The binder covers a mostly helical face of the target, a Streptomyces acyl carrier protein, where nonpolar and aromatic side chains lie among acidic ones and loops border the site.

Target sequence: MTDTADRTAPVTAEDIRDWLADRVAFYLEVSADSIPPDVKFVEMGLDSVYAMTMCGDIEDRFELEVEPTIAWDHPTVAALTAHLHDVLGRR

The starting binder, an 89-residue miniprotein, meets this face with its second and third helices.

Starting sequence: NIVKVLRKKVKALAKLLAKAPDGDPEDLRDLFIELMNAARKIVREIKKYMEKKAKGGLSEEEIKELEEIKEVLKEIFYELLEIRDKLKQ

The predicted pose of the binder on its target:
């Protein structure tokens, strides 16, 4: 049995997680493999200017509007991934 | 300049919240979001300059100005996040 649905658009939680880890790693100038998913962004050294830049990256990548506080309301890769996955599933 | 104006507005909001904790929180929350969005717009503008700096495209004077703006923005975000926490409870 073949799957007849077009799968090109669905964004999985793992895709979101990996993308966010890459963004954080880019700003921190480290390997994405070193980004712990359950550590707060501020504890990794991501300053607030970069966190707000990442909010814009999220809006651009997923074509959605997010609250400007999103990276502080969901302050880890894991928490932000879960939130974005939920938001994208409801659109 | 626009960053210093934003800092003054954020401090004014903090004072309003301290004086009238039982006031109309919906109005204060709307103002908070407006100020956060203003800060986001400023960050989008300086992102262009941060990218130019990485390529060696900024003069020493431009680098100093960029770093001063980044320091003021960090102060603004610190204050805004304290306001957010107070507006939640």
């Amino acid at each position: 049995m073949t799957d007849t649905a077009d799968r090109t658009a669905p964004v999985t939680a793992e895709d979101i997680r990996d993308w966010l880890a890459d963004r954080v790693a880019f700003y921190l100038e480290v390997s994405a493999d070193s980004i712990p998913p359950d550590v707060k962004f501020v504890e990794m050294g991501l300053d607030s200017v970069y966190a707000m830049t990442m909010c814009g990256d999220i809006e651009d990548r997923f074509e959605l509007e997010v609250e400007p506080t999103i990276a502080w309301d969901h302050p880890t890769v894991a928490a932000l991934t879960a939130h974005l996955h939920d938001v994208l599933g409801r659109r | 300049n626009i960053v210093k104006v934003l800092r003054k507005k954020v401090k004014a909001l903090a004072k309003l919240l301290a004086k009238a904790p039982d006031g109309d929180p919906e109005d204060l929350r709307d103002l908070f979001i407006e100020l956060m969005n203003a800060a986001r717009k400023i960050v989008r503008e300086i992102k262009k300059y941060m990218e130019k700096k990485a390529k060696g495209g900024l003069s020493e004077e431009e680098i100093k100005e960029l770093e001063e703006i980044k320091e003021v923005l960090k102060e603004i975000f610190y204050e805004l996040l304290e306001i957010r926490d107070k507006l939640k409870q």

Every structure, gain, loss and tie described here is computed rather than measured. Each design makes replacements in the current lead, the best binder so far.

## Design 1

Binder F32 rests on target T69, and binder L81 on target W72. What does F32L + L81A do?

Result: Computed binding goes down, and the starting binder stays. No reliable pose emerges. Both side chains shrink, so lost packing is a plausible cause.

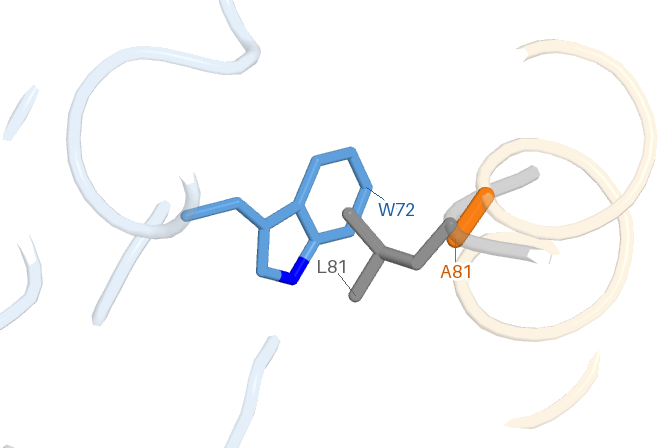
L81A beside target W72, with the old side chain gray, the new one orange and target residues blue. Only one of the repeated predictions is pictured each time, with dashes for its possible hydrogen bonds; only those that persist from model to model count as bonds in the text.

## Design 2

Binder R40 touches target M52 and P68, hydrogen-bonds to the V66 backbone and pairs with E59. Binder R44 forms salt bridges with target E59 and D60. How does R40H + R44K fare?

Result: The pair is predicted to be deleterious and is dropped. The binder cannot be placed with confidence. Histidine, shorter and mostly uncharged, may fail to replace arginine, though its effect is not isolated.

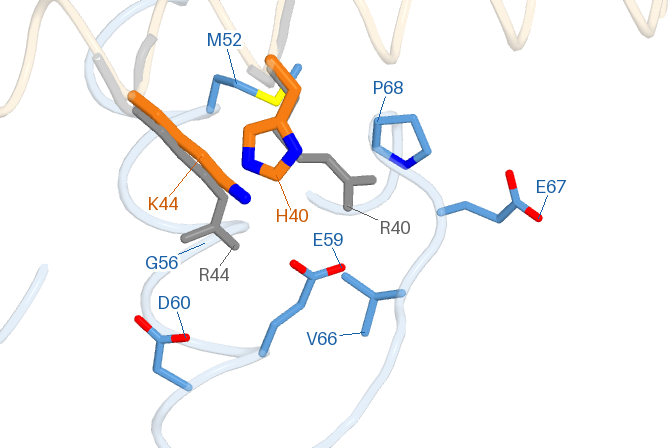
R40H + R44K near target M52, E59, D60, V66 and P68.

## Design 3

Binder N37 lies against target P68, as does binder R40. What follows from N37Y + R40T?

Result: Computed binding falls, leaving the starting binder in place. The pose is again uncertain. Threonine lacks arginine's reach and charge, but the bulky tyrosine could also interfere.

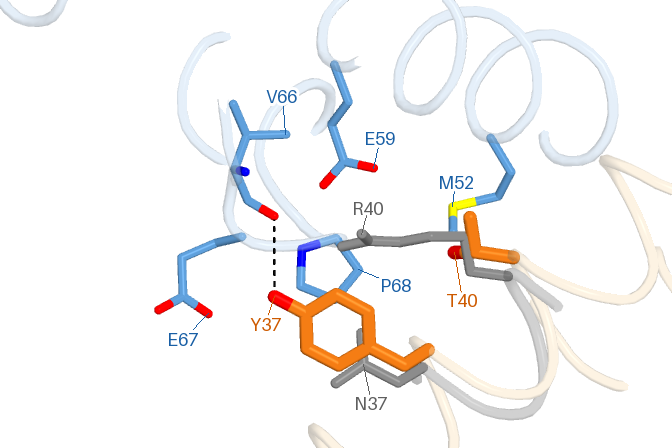
N37Y + R40T near target E59, V66 and P68.

## Design 4

Binder L81 contacts target W72. What happens when L81I moves the side chain's branch closer to the backbone?

Result: Computed binding goes up, and this becomes the current lead. I81 still contacts target W72, while distant binder M50 gains target V49 and Y50. The new shape may seat the whole binder better.

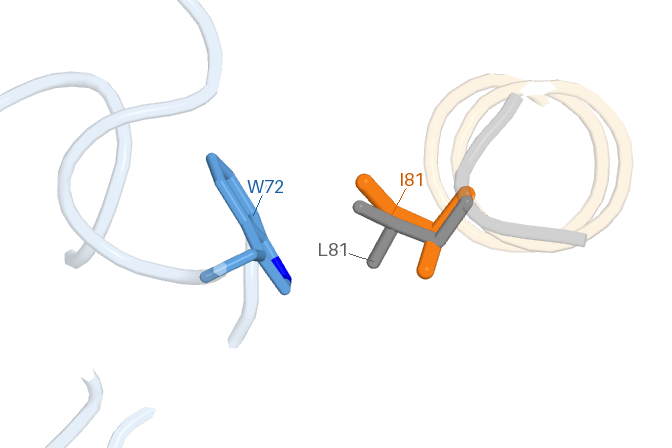
L81I beside target W72.

## Design 5

Binder R44 pairs with target E59 and D60, and binder I81 meets target W72. What is the effect of R44M + I81L?

Result: Computed binding drops sharply, and neither replacement is kept. M44 rests on target G56 without salt bridges, and L81 still meets target W72, but binder M50 loses its new contacts. Undoing the previous gain probably explains part of the loss.

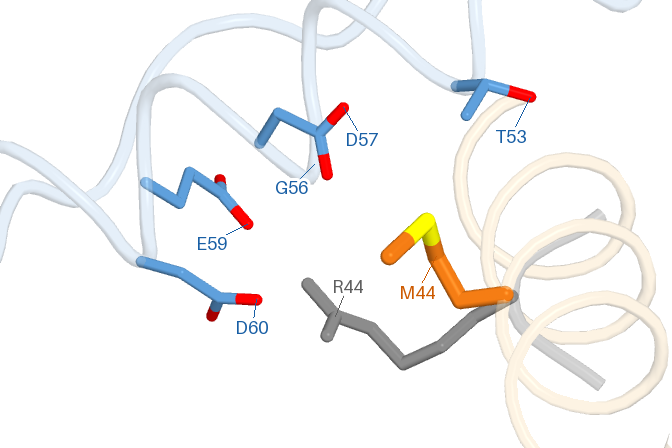
R44M near target G56, E59 and D60.

## Design 6

Binder I33 sits against target P68, while binder K70 only grazes target V49 and Y50. Where does I33Q + K70H take the design?

Result: The pair is predicted to be strongly beneficial, and both carry forward. H70 hydrogen-bonds to target D47 and lies against D47, V49 and Y50, whereas Q33 has no lasting contact. Binder M50 reaches target F26 and Y27, and the binder K74 backbone bonds to target S48, though some packing on target T69 and M52 is lost. A polar ring plausibly suits this mixed acidic and nonpolar patch, but neither replacement is tested alone.

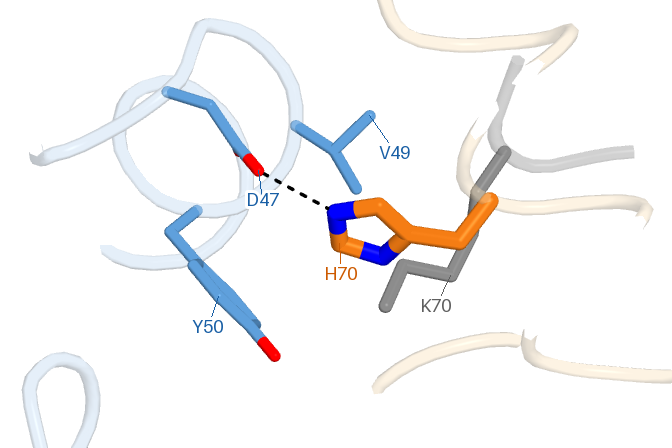
K70H beside target D47, V49 and Y50.

## Design 7

Binder K47 touches target T53 and G56 and forms salt bridges with D57 and D60. Binder M50 leans on target F26 and Y27. What comes of K47E + M50H?

Result: Computed binding goes down steeply, so the current lead stands. E47 keeps target T53 but sits near the like charge of D57, and H50 finds no steady partner. Repulsion and lost packing could both contribute.

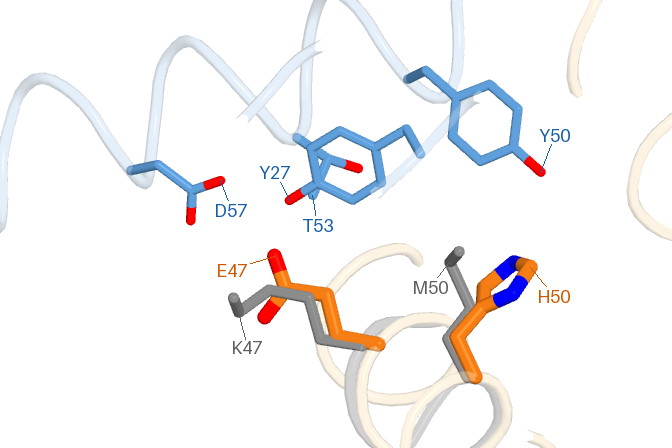
K47E + M50H near target Y27, Y50, T53 and D57, with the old binder laid onto the new pose.

## Design 8

What about K47E alone, changing the partner of target D57 and D60 while keeping binder M50?

Result: It is predicted to be strongly deleterious and is discarded. No dependable pose is found. This replacement suffices for a large loss, probably because it sets an acid against acids.

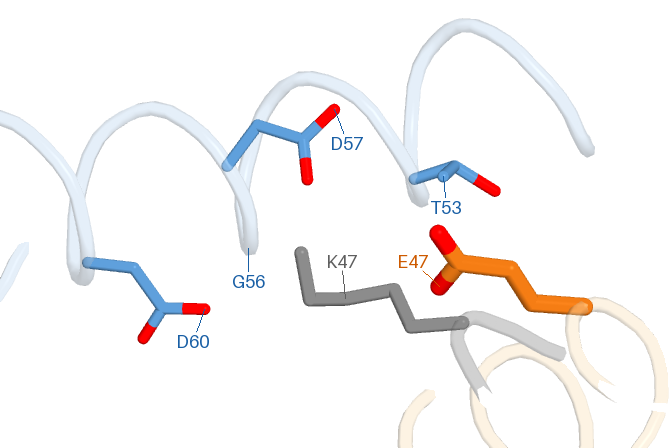
K47E near target T53, G56, D57 and D60.

## Design 9

Binder V43 contacts target M52 and T53, while binder I69 has no stable target contact. How does V43I + I69L compare?

Result: Computed binding rises, and both join the current lead. I43 keeps those partners and adds target P68, while L69 stays off the interface. Isoleucine's extra carbon may fill a gap, although L69 could contribute indirectly.

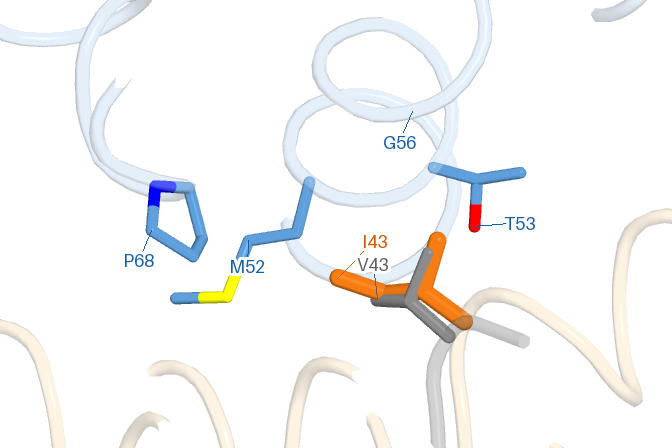
V43I among target M52, T53 and P68.

## Design 10

Binder A54 just brushes target F26. What does the longer side chain of A54M do?

Result: Computed binding falls a long way, and alanine stays. There is no trustworthy pose to explain why, but room here may be limited.

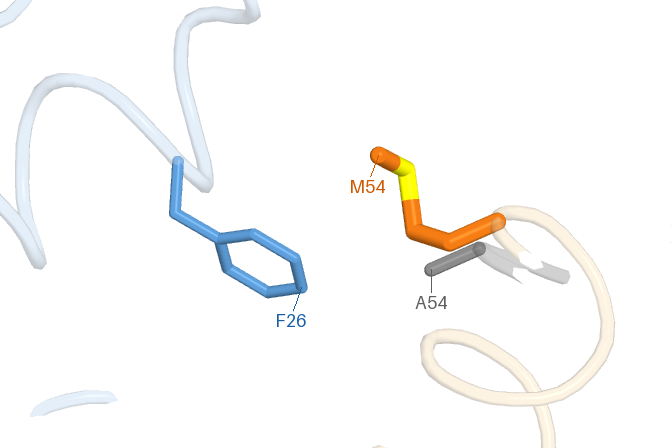
A54M beside target F26.

## Design 11

Binder D30 has no steady target partner, and binder Y78 rests on target S48. What should we expect from D30K + Y78D?

Result: The pair is predicted to be beneficial and is adopted. D78 hydrogen-bonds to target S48, while K30 remains unengaged. A carboxylate suits a serine hydroxyl, though K30 might also help through distant attraction to this acidic target.

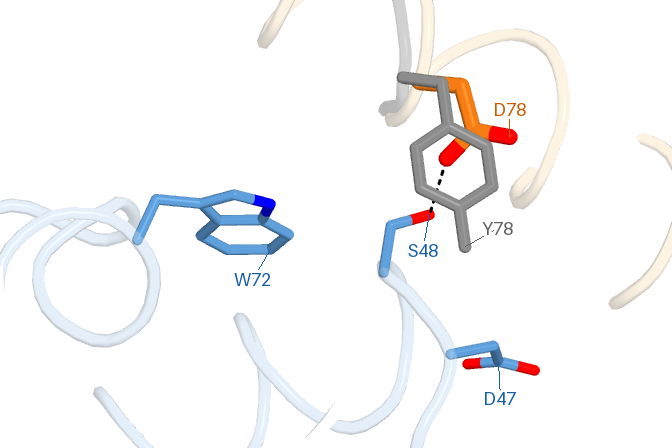
Y78D near target D47, S48 and W72.

## Design 12

Binder K47 bridges to target D57 and D60, and binder L80 skims target M52. How does K47R + L80I turn out?

Result: Computed binding goes down, and the pair is set aside. R47 preserves the salt bridges, and I80 skims target M52 and T69. Binder K74 loses its contacts with target D47 and S48, while packing shifts around binder L73 and F77. That rearrangement may be the cost.

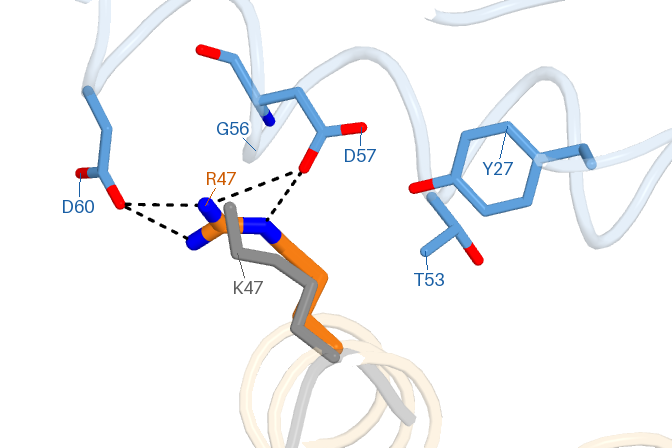
K47R near target T53, D57 and D60.

## Design 13

Binder A38 makes no regular target contact. Binder K74 lies against target D47 and bonds through its backbone to target S48. What does A38V + K74A bring?

Result: A large drop in computed binding leaves the current lead unchanged. V38 gains no partner, A74 only grazes target V49, and binder R40 loses target V66 and P68. Lysine may help position the binder, though V38 could also disturb it.

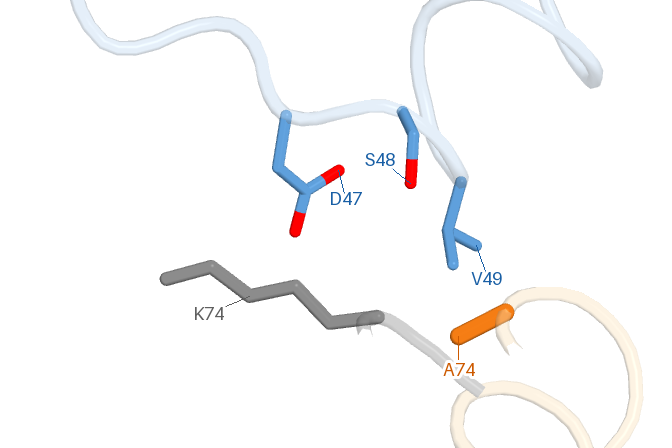
K74A near target D47, S48 and V49.

## Design 14

Binder K47 pairs with target D57 and D60, while binder R84 touches target T69 and pairs with D73. What happens with K47L + R84L?

Result: This design is predicted to be deleterious and is not kept. L47 meets target T53 and D57, and L84 meets target P68 and T69. Their packing apparently cannot make up for the missing salt bridges.

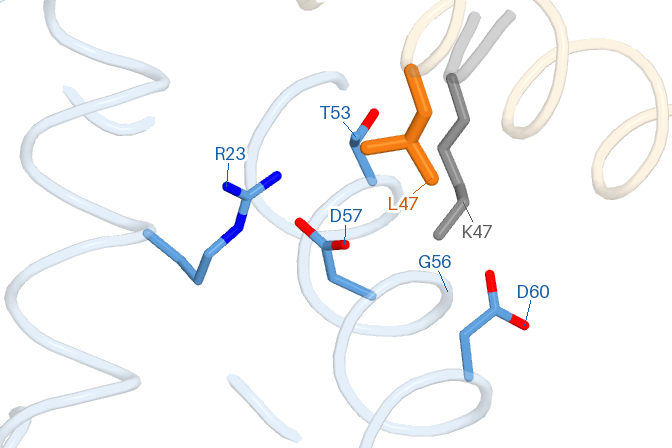
K47L near target T53, D57 and D60.

## Design 15

Binder L73 scarcely reaches target V49. What is the outcome of L73I?

Result: It is predicted to be neutral, so leucine remains. I73 sits more fully against target V49, showing that a closer contact need not improve computed binding.

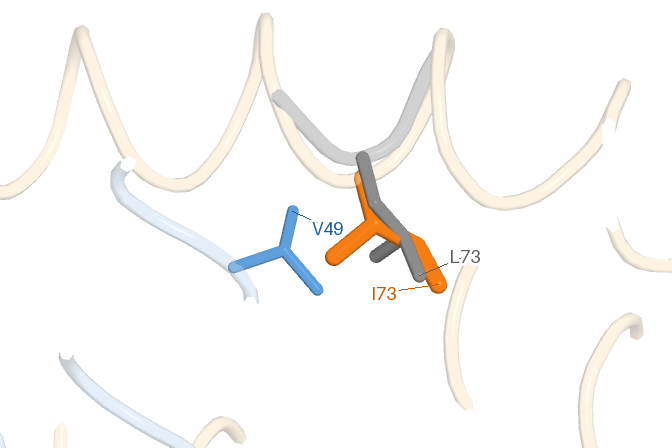
L73I beside target V49.

## Design 16

In the current lead, A54 has no steady target contact and L73 lightly touches target V49. How does A54L + L73P perform?

Result: Computed binding declines sharply, and both are rejected. L54 reaches target F26 and P73 still grazes target V49, but hydrogen bonds to target V66 and S48 disappear. Proline may distort the third helix, and bulk at binder position 54 may add to the loss.

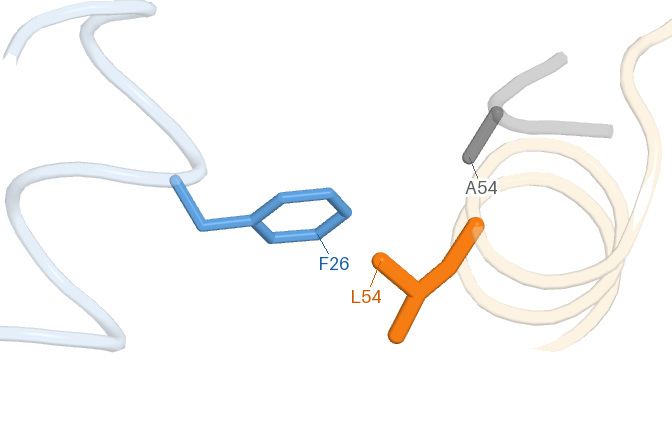
A54L beside target F26.

## Design 17

Binder M36 lies on target P68, and binder R44 pairs with target E59 and D60. What does M36I + R44A do?

Result: Computed binding is about unchanged, and the current lead is retained. I36 keeps target P68, while A44 loses the salt bridges. Either those bridges matter little, or other changes, such as binder L80 settling against target M52, compensate.

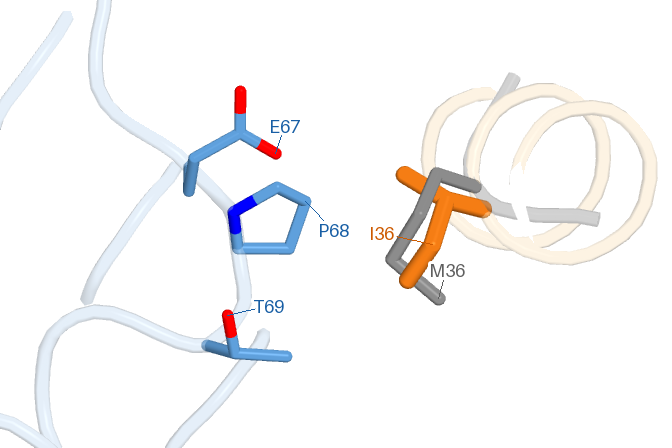
M36I near target E67, P68 and T69.

## What the predictions favor

Design 11 is the best overall, with predicted binding far above the start. It carries D30K + I33Q + V43I + I69L + K70H + Y78D + L81I.

Final sequence: NIVKVLRKKVKALAKLLAKAPDGDPEDLRKLFQELMNAARKIIREIKKYMEKKAKGGLSEEEIKELEELHEVLKEIFDELIEIRDKLKQ

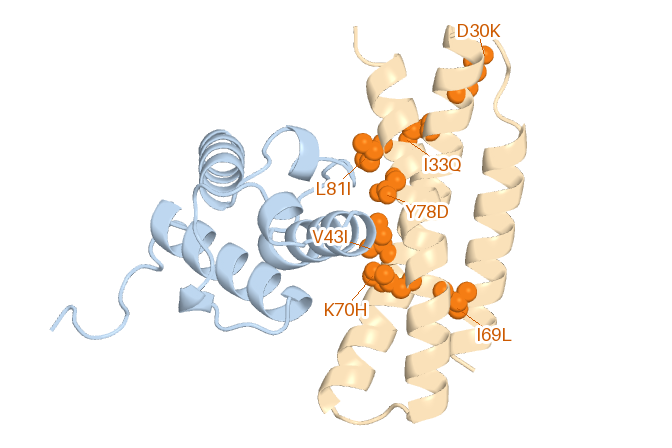
The final complex, with the target pale blue, the binder pale orange and side chains that differ from the start as orange spheres.

The predictions favor a nonpolar center. Binder I43, F77 and I81 gather around target M52, with I81 also reaching target W72, while binder M50 covers target F26, Y27 and Y50.

Around that center, they favor positive side chains facing the target's acids. The clearest case is binder K47 opposite target D57 and D60. Binder R40 engages the target's V66 to P68 loop, and binder R84 and K88 pair with target D73, whereas binder R44 appears more negotiable. Target D47 and S48 suit polar partners, supplied by binder H70, K74 and D78, although that evidence comes from paired replacements.

The predictions argue most directly against an acid at binder position 47 and a long side chain at 54. Paired replacements also caution against shortening R40 or K74, trading the charges at 47 and 84 for leucines, and putting proline in the third helix.